The target was an HPF/RaiA family ribosome-associated protein from Burkholderiales.

Target sequence: MQVFFNSRHPLATDLRPLAERRVRFVLRRLGWLVPRAEVQLSDVNGPRGGIDKRCQVELRTEGAGSVVVTAVASDWRTALDSALARAARFLMRQWRRANDARRMRQRLAQRERATP

Starting antibody Fv: VH: EVQLLESGGGLVQPGGSLRLSCAASGFTVSSYSMSWVRQAPGKGLEWVSSIDEALGEAYYADSVKGRFTISRDNSKNTLYLQMNSLRAEDTAVYYCAREYYDEDSDSERIDVWGQGTTVTVSS VL: QAVLTQPASLSASPGASASLTCTLRSGVRVGNRNIYWYQQKPGSPPQYLLRYYSDSDKQQGSGVPSRFSGSKDASANAGILLISGLQSEDEADYYCMIPQVLSDVFGGGTKLTVL

Co-folded model of the target and the binder:
Amino acid sequence: MQVFFNSRHPLATDLRPLAERRVRFVLRRLGWLVPRAEVQLSDVNGPRGGIDKRCQVELRTEGAGSVVVTAVASDWRTALDSALARAARFLMRQWRRANDARRMRQRLAQRERATP
Amino acid sequence: EVQLLESGGGLVQPGGSLRLSCAASGFTVSSYSMSWVRQAPGKGLEWVSSIDEALGEAYYADSVKGRFTISRDNSKNTLYLQMNSLRAEDTAVYYCAREYYDEDSDSERIDVWGQGTTVTVSS
Amino acid sequence: QAVLTQPASLSASPGASASLTCTLRSGVRVGNRNIYWYQQKPGSPPQYLLRYYSDSDKQQGSGVPSRFSGSKDASANAGILLISGLQSEDEADYYCMIPQVLSDVFGGGTKLTVL
């Protein structure tokens, strides 16, 4: 999995190593399904503070397009973890649905062979 | 030193219930993904269930889904497997296992296994 | 269809080499997966041996002798555990494993006999 990092805030640039480690850990079971991940950090409200740190995560899947999730929190680490967890849970549900559909087709094919 | 100790196995009739416990020492259960892996007599290893550290979500093998529940009690540093509607096919040694994520190699392995506890489902 | 298929048994002589295969089913490509290997001796829980992804991305378990190694056969869609210089203590059951999205998947295991 290739991980790309972009920051629109000078102080967020130092978070690249942390962001890459968090992406790899959270997606450790999805890496073969997700060849590319992109993290963007920005500040919605500027210097006013509050709940104003934005993280966007884009996950590109093999042959299936991409998933984009955005989270906002009072700090970039919390926003990053929230966005990653939501993206991972979405991909796990999508993979489960595709796997269940494959098993259903296999069961139907077996029943058709068994019916003379 | 890191250890896992399973308990709660025994003989039970089909349709019965058991709760397995796995007491952890030397580490905090909530800091790792934890798993149950079973082995029927004379057979291979079968993954049963895991609870993911990063997401806090539980997963189950299709053979036990809807009947088994994995959980943990962080105050007791203990992992549980609640087993309901037991079948003869559930007869096995049940291992508690810790998963270790290696940040440097971006990989995950089972690095600690318990001794196992035996569950026998017989009429 | 099983996700991972291993031969049930294999025999080899002391000092020889054994090649244990772990074949992935159609639709699961060996080239993009970590392949994990575990050893189990009678009466004991399994122990981690090694992980293989590529020659530049692999890991030996702590205390595992260098005569244990991993590889892949892309044309057979298989992971391989090679044990060279076989010793009597290598007689054990060997399991391959891959993590999937919502599961850990083990092969059926190979019983290695050292004659």
């Amino acid at each position: 999995m290739q991980v790309f990092f972009n920051s629109r805030h000078p102080l967020a640039t130092d978070l690249r190593p942390l962001a890459e480690r968090r992406v790899r850990f959270v997606l450790r079971r999805l890496g073969w399904l997700v060849p590319r991940a992109e993290v963007q950090l920005s500040d919605v409200n500027g210097p006013r503070g509050g709940i104003d740190k934005r993280c966007q995560v884009e996950l590109r899947t093999e042959g299936a397009g991409s998933v984009v999730v955005t989270a906002v929190a009072s700090d970039w680490r919390t926003a990053l973890d929230s966005a990653l967890a939501r993206a991972a849970r979405f991909l796990m549900r999508q993979w489960r649905r595709a796997n269940d559909a494959r098993r259903m087709r296999q069961r139907l094919a077996q029943r058709e062979r068994a019916t003379p | 030193e890191v250890q896992l100790l399973e308990s709660g196995g025994g003989l039970v009739q089909p349709g019965g219930s058991l709760r397995l416990s796995c007491a952890a020492s030397g580490f905090t259960v909530s800091s790792y993904s934890m798993s149950w892996v079973r082995q029927a007599p004379g057979k291979g290893l079968e993954w049963v269930s895991s609870i993911d550290e990063a997401l806090g979500e539980a997963y189950y093998a299709d053979s036990v889904k809807g009947r088994f529940t994995i959980s943990r009690d962080n105050s007791k540093n203990t992992l549980y497997l609640q087993m309901n509607s037991l079948r003869a096919e559930d007869t096995a040694v049940y291992y508690c296992a810790r998963e270790y994520y290696d940040e440097d190699s971006d990989s995950e392995r089972i690095d600690v296994w318990g001794q196992g506890t035996t569950v026998t489902v017989s009429s | 269809q099983a996700v991972l298929t291993q031969p049930a048994s294999l025999s080899a002589s002391p000092g020889a080499s054994a090649s244990l295969t772990c074949t992935l089913r159609s639709g699961v490509r060996v080239g993009n997966r970590n392949i994990y290997w575990y050893q189990q001796k009678p009466g004991s829980p399994p122990q981690y041996l090694l992980r293989y992804y590529s020659d530049s991305d692999k890991q030996q378990g702590s205390g595992v002798p260098s005569r244990f190694s991993g590889s892949k056969d892309a044309s057979a869609n298989a992971g391989i555990l090679l044990i060279s210089g076989l010793q009597s203590e290598d007689e054990a059951d060997y399991y391959c494993m891959i993590p999937q999205v919502l599961s850990d998947v083990f092969g059926g295991g190979t019983k290695l006999t050292v004659l």

All structures and binding outcomes described here came from computation, not from experiment.

The first mutant changed D to N at position L:104 in CDR-L3 (H: and L: mark the binder's heavy and light chains, target residues have no prefix, and each chain is numbered sequentially). The aspartate had formed a salt bridge with target R29. The mutant's affinity was estimated to be far lower than that of the starting design, which remained the incumbent, or best design so far. No reliable pose emerged. Asparagine keeps the shape but removes the charge, so the ion pair probably mattered.

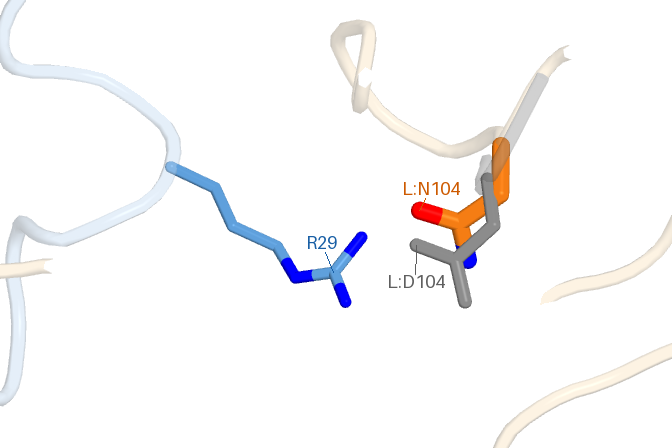
D to N at position L:104 on the earlier pose beside target R29, with the old side chain gray, the new one orange and the target blue. Throughout, dashed lines are the polar contacts of just the one model drawn; some don't hold up in repeat predictions, and the text doesn't count them.

The next mutant combined S to Q at position H:33 in CDR-H1 with V to I at position L:101 in CDR-L3. The serine had hydrogen-bonded to target R28, and the valine had nestled against L30, W32, M92 and W95. The complex was predicted to be much looser than the incumbent's. Its contacts could not be assigned with confidence. Both substitutions added bulk, so crowding at either site was plausible.

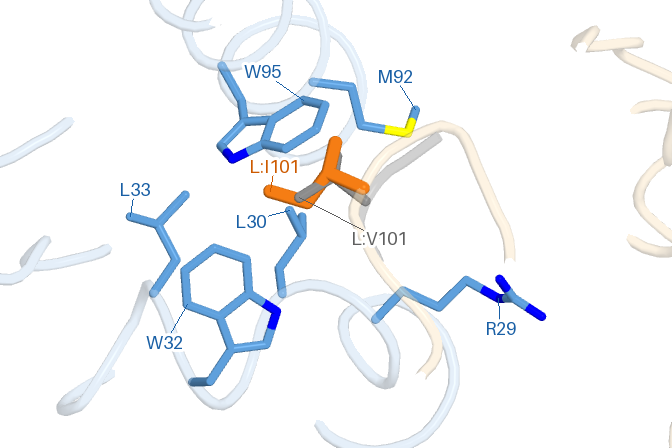
V to I at position L:101 on the earlier pose, among target R29, L30, W32, L33, M92 and W95.

Y to F at position H:101 in CDR-H3 came with N to H at position L:32 in CDR-L1. The tyrosine had rested on target F25 and R28, and the asparagine on W32. With these substitutions, predicted affinity fell sharply. The binder's placement was uncertain, and the effect of losing the hydroxyl could not be separated from that of adding histidine.

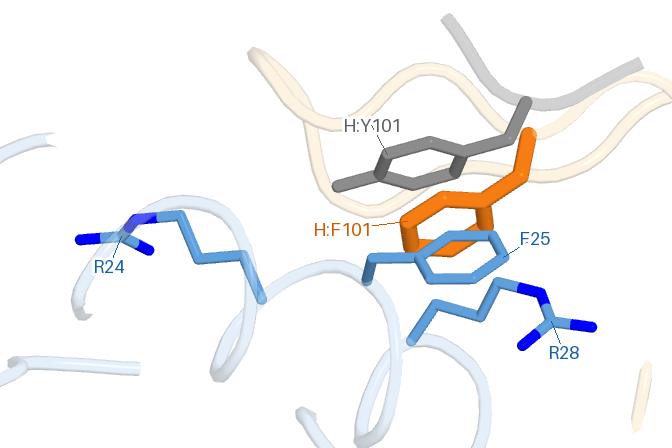
Y to F at position H:101 on the earlier pose, near target R24, F25 and R28.

S to Y at position H:33 was paired with D to G at position H:52 in CDR-H2. Both original residues had held target R28, the serine by a hydrogen bond and the aspartate by a salt bridge. The computed change in binding was a large decrease. No dependable structure resulted. A bulky ring and a missing carboxylate may have spoiled the polar site that received the arginine.

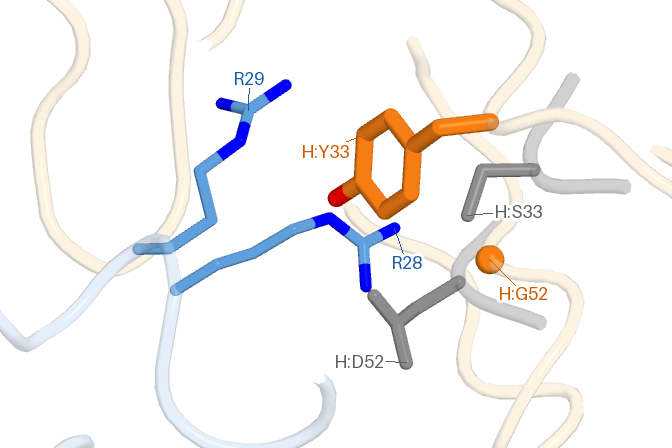
S to Y at position H:33 and D to G at position H:52, with target R28 and R29.

Another mutant carried E to D at position H:57 in CDR-H2 and N to D at position L:32. The glutamate had lain against target R89 and formed a salt bridge with it, while the asparagine had touched W32. This binder was modelled as tighter than the incumbent and replaced it, carrying both substitutions forward. H:D57 kept the salt bridge without the packing, and L:D32 left W32 and sat near the like-charged E62. H:L55 also lost contact with A88, as did L:V101 with W32. These contacts did not explain the gain, although extra negative charge may have suited an arginine-rich target.

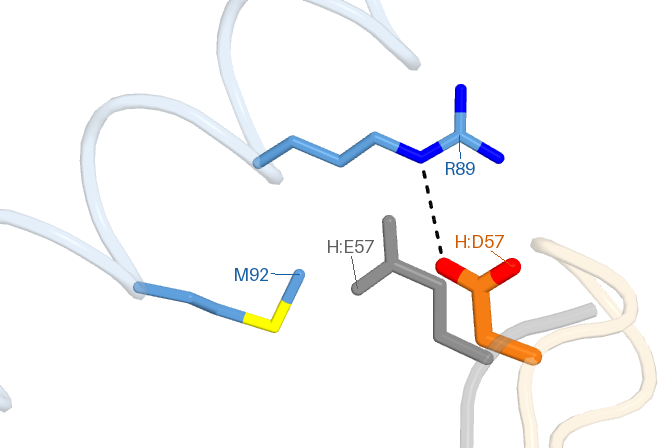
E to D at position H:57, with target R89 and M92.

D to N at position H:52 was tried alongside Y to M at position H:101. The aspartate had paired with target R28, and the tyrosine had leaned on F25 and R28. The mutant's affinity was estimated to be far below the incumbent's. It had no trustworthy pose. Removing both a charge and an aromatic ring may have left R28 poorly supported.

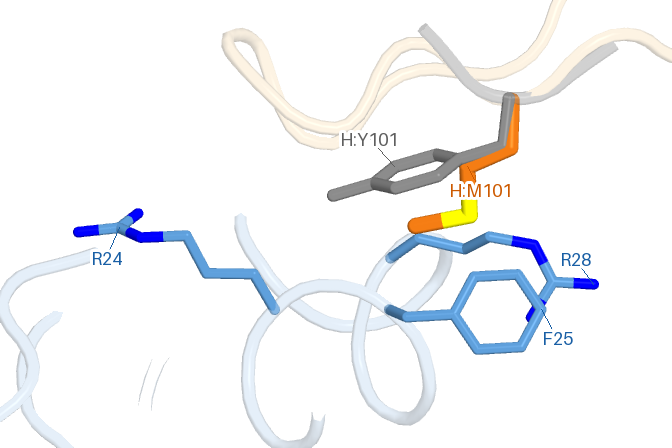
Y to M at position H:101 on the earlier pose, near target R24, F25 and R28.

A to E at position H:54 in CDR-H2 accompanied R to A at position L:29 in CDR-L1. In the incumbent, the alanine sat against target F25 and V26, and the arginine formed a salt bridge with E62. The resulting complex was expected to be much looser. Its geometry was unresolved. Either forcing a carboxylate against nonpolar residues or deleting the ion pair could have been responsible.

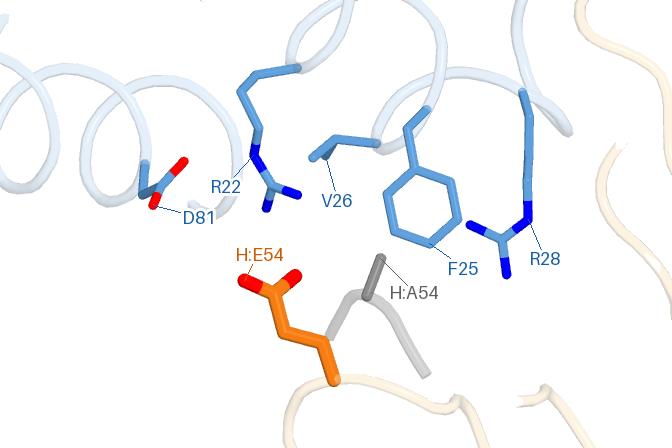
A to E at position H:54 on the earlier pose, among target R22, F25, V26, R28 and D81.

Next came E to Y at position H:108 in CDR-H3 and L to Q at position L:102 in CDR-L3. The glutamate had formed salt bridges with target R28 and R29, and the leucine had contacted M92, W95 and R96. With this pair, computed affinity dropped steeply. No convincing pose was found. The likely costs were a lost partner for two arginines and a polar amide on a largely nonpolar surface, in unknown proportions.

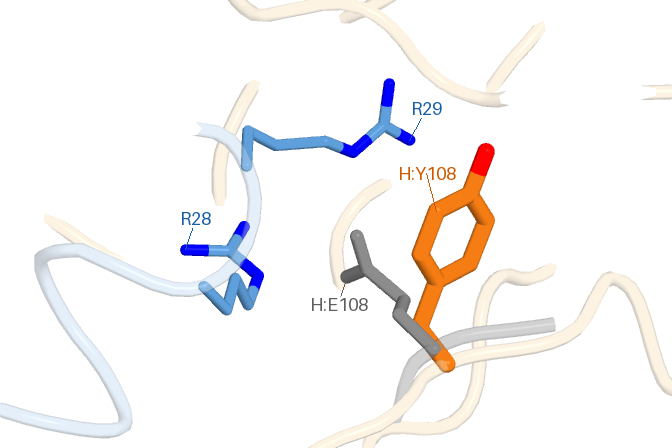
E to Y at position H:108 on the earlier pose, beside target R28 and R29.

Y to A at position H:101 was combined with V to A at position L:101. The tyrosine had covered target F25 and R28, and the valine had met L30, M92 and W95. The predicted change in binding was a decrease. The binder adopted a different pose, in which H:A101 only grazed R96 and L:A101 brushed Q94 and R97. Trimming both side chains probably removed packing that had favored the original orientation.

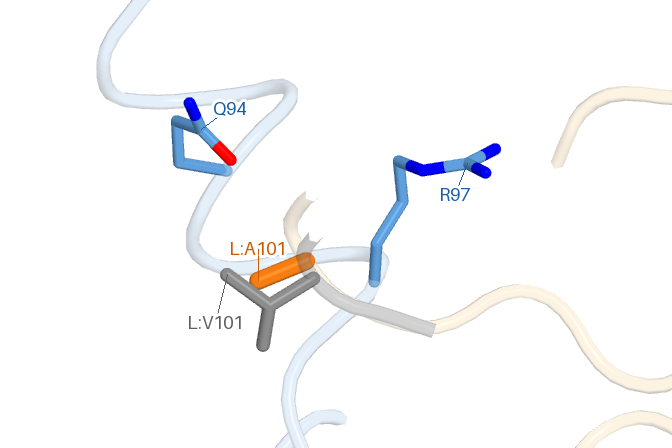
V to A at position L:101 near target Q94 and R97, with the old binder laid onto the mutant's pose.

The following mutant had Y to R at position H:101 and R to G at position L:29, replacing the ring against target F25 and R28 and the salt-bridge partner of E62. This binder was modelled as far looser than the incumbent. It sat differently, and neither new residue kept a consistent target contact. Repulsion between H:R101 and R28 was one possible cause, and loss of the E62 pairing another.

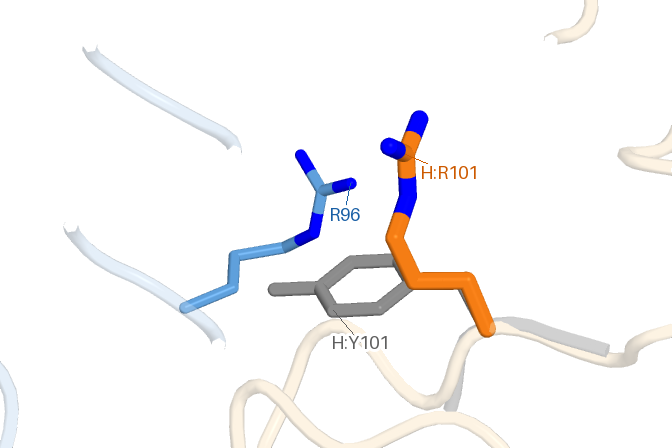
Y to R at position H:101 with target R96, the old binder laid onto the mutant's pose.

L to D at position H:55 in CDR-H2 was joined by V to F at position L:101. The leucine had touched target A85 and M92, with a backbone hydrogen bond to R89, and the valine had lain against L30, M92 and W95. Affinity was estimated to be much lower than the incumbent's. The binder could not be placed reliably. Aspartate presumably suited the nonpolar patch poorly, and phenylalanine may have been too large for the valine's site.

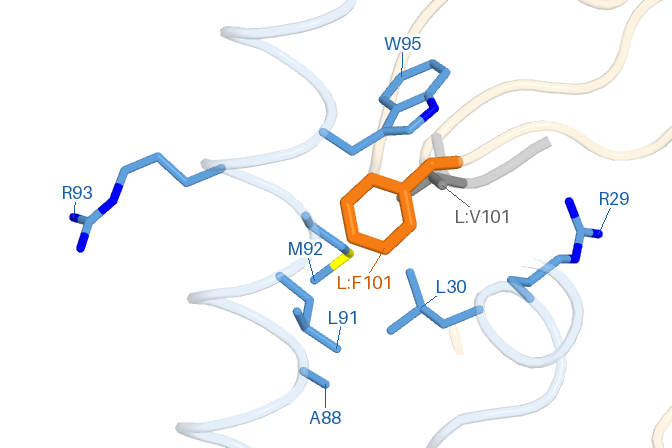
V to F at position L:101 on the earlier pose, among target residues including L30, M92 and W95.

E to Q at position H:53 in CDR-H2 came with a reversion, D to E at position H:57. H:E53 had rested on target F25, and H:D57 had paired with R89. The complex was predicted to be looser than the incumbent's. In an altered pose, H:Q53 scarcely reached R93, while H:E57 lay against V69 and F90 and formed a salt bridge with R86. Because glutamate at H:57 had fitted the starting pose, its length alone seemed an incomplete explanation.

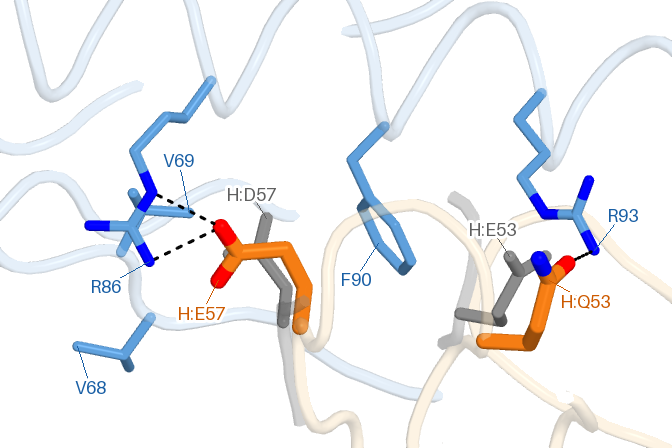
E to Q at position H:53 and D to E at position H:57 near target V69, R86, F90 and R93, with the old binder laid onto the mutant's pose.

E to L at position H:53 was then paired with Q to D at position L:100 in CDR-L3. The glutamate had contacted target F25, and the glutamine had made a backbone hydrogen bond to R29. With these substitutions, predicted affinity rose, and the mutant became the incumbent. H:L53 still met F25, while L:D100 kept the hydrogen bond and added contact with W95. Leucine was plausibly a better neighbor for a phenyl ring, and the aspartate preserved the binder's net charge, but neither was tested alone.

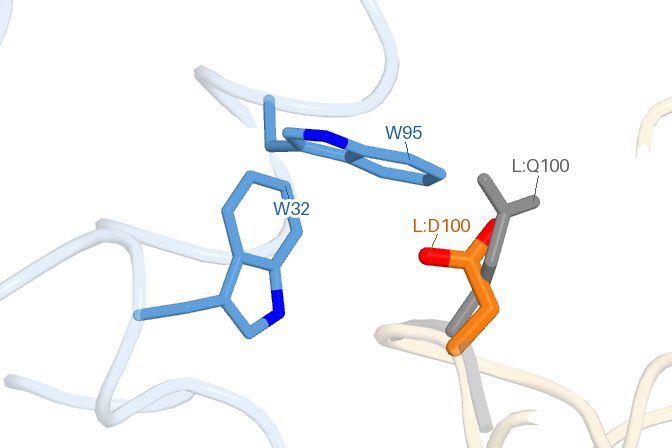
Q to D at position L:100, with target W32 and W95.

L to K at position H:55 was tried with L to V at position L:102. In the incumbent, H:L55 lay against target A85, R89 and M92, with its backbone hydrogen bond to R89, and L:L102 touched M92 and W95. The expected change in binding was a large decrease. No credible pose was obtained. Lysine may have been repelled by R89, and the shorter valine may have covered M92 and W95 less well.

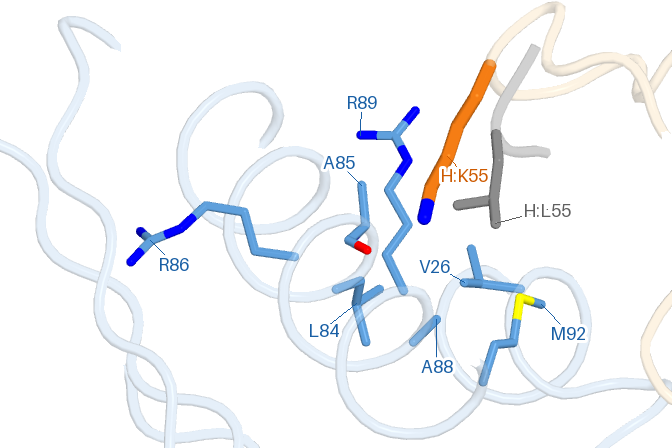
L to K at position H:55 on the earlier pose, among target residues including A85, A88, R89 and M92.

A single substitution, R to Y at position L:33 in CDR-L1, replaced an arginine that had rested on target W32. This binder was modelled as looser than the incumbent. The tyrosine also touched W32, so the contacts gave no clear reason. A cation–π attraction between the arginine and the indole ring may have been lost.

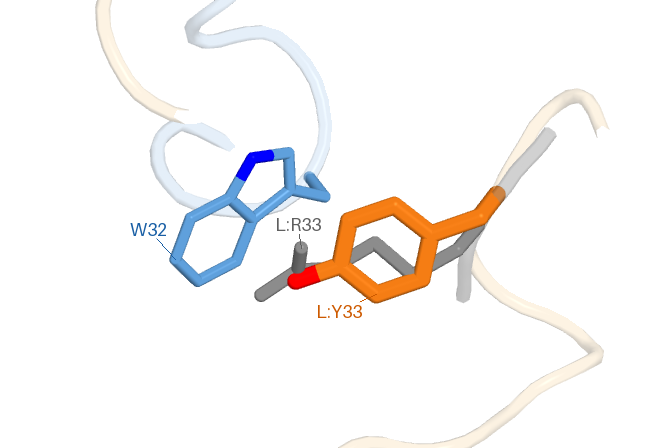
R to Y at position L:33, beside target W32.

D to N at position H:106 in CDR-H3 replaced an aspartate that had formed a salt bridge with target R24. The mutant's affinity was estimated to be higher than the incumbent's, and the substitution was kept. H:N106 hydrogen-bonded to the backbone of R24 and lay against R24 and R28. Unlike a carboxylate, an amide can donate a hydrogen bond, and the new contacts apparently outweighed the lost ion pair.

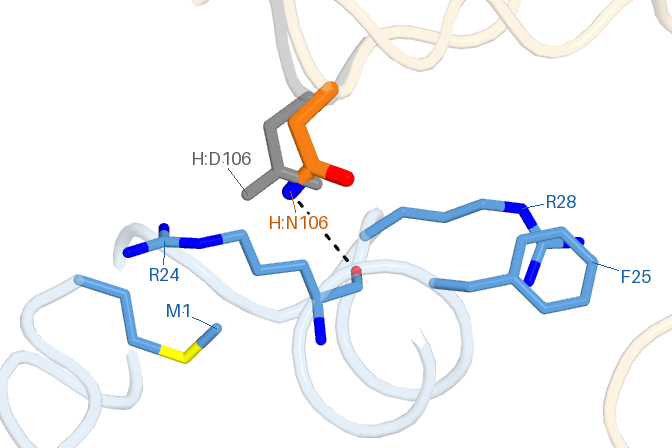
D to N at position H:106, with target M1, R24, F25 and R28.

That mutant was the best design overall and was predicted to bind far better than the start, with a confidently modelled interface. It carried E to L at position H:53, E to D at position H:57, D to N at position H:106, N to D at position L:32 and Q to D at position L:100.

Final sequence: VH: EVQLLESGGGLVQPGGSLRLSCAASGFTVSSYSMSWVRQAPGKGLEWVSSIDLALGDAYYADSVKGRFTISRDNSKNTLYLQMNSLRAEDTAVYYCAREYYDEDSNSERIDVWGQGTTVTVSS VL: QAVLTQPASLSASPGASASLTCTLRSGVRVGDRNIYWYQQKPGSPPQYLLRYYSDSDKQQGSGVPSRFSGSKDASANAGILLISGLQSEDEADYYCMIPDVLSDVFGGGTKLTVL

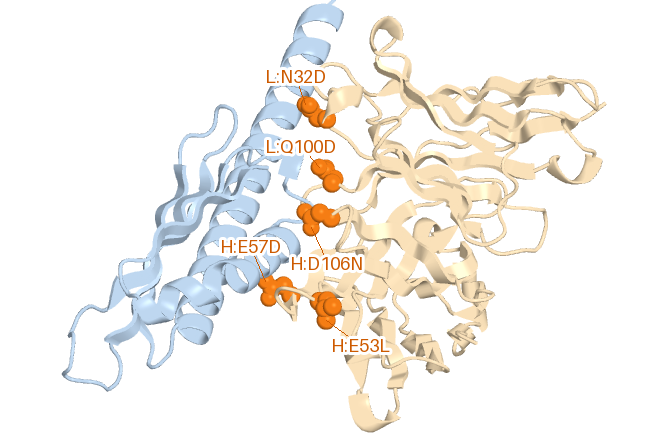
The whole final complex, with the target pale blue, the binder pale orange and side chains that differ from the start as orange spheres.

The predictions favored a binder that met this target's arginines with carboxylates: H:D52 and H:E108 at R28, H:E108 and L:D104 at R29, H:D57 at R89 and the untested H:E103 at R21. The value of a charge depended on its site, however. Taken alone, D to N greatly weakened predicted binding at L:104 but strengthened it at H:106, where the amide reached the target's backbone.

On the nonpolar patches, the predictions favored hydrophobic side chains of closely matched size. H:L53, the small H:A54 and the aromatic H:Y101 gathered around F25, H:L55 covered A85 and M92, and L:V101 and L:L102 met M92 and W95. Nearby, the small polar H:S33 held R28, and arginine at L:33 suited W32 better than tyrosine did.

The predictions argued against removing the acids around R28 and R29, placing charge at H:54 or H:55, enlarging H:S33, resizing L:V101, and replacing H:Y101 or L:L102. Apart from the loss of charge at L:104, these cautions came from paired substitutions, so they applied more firmly to the pairs than to any one position.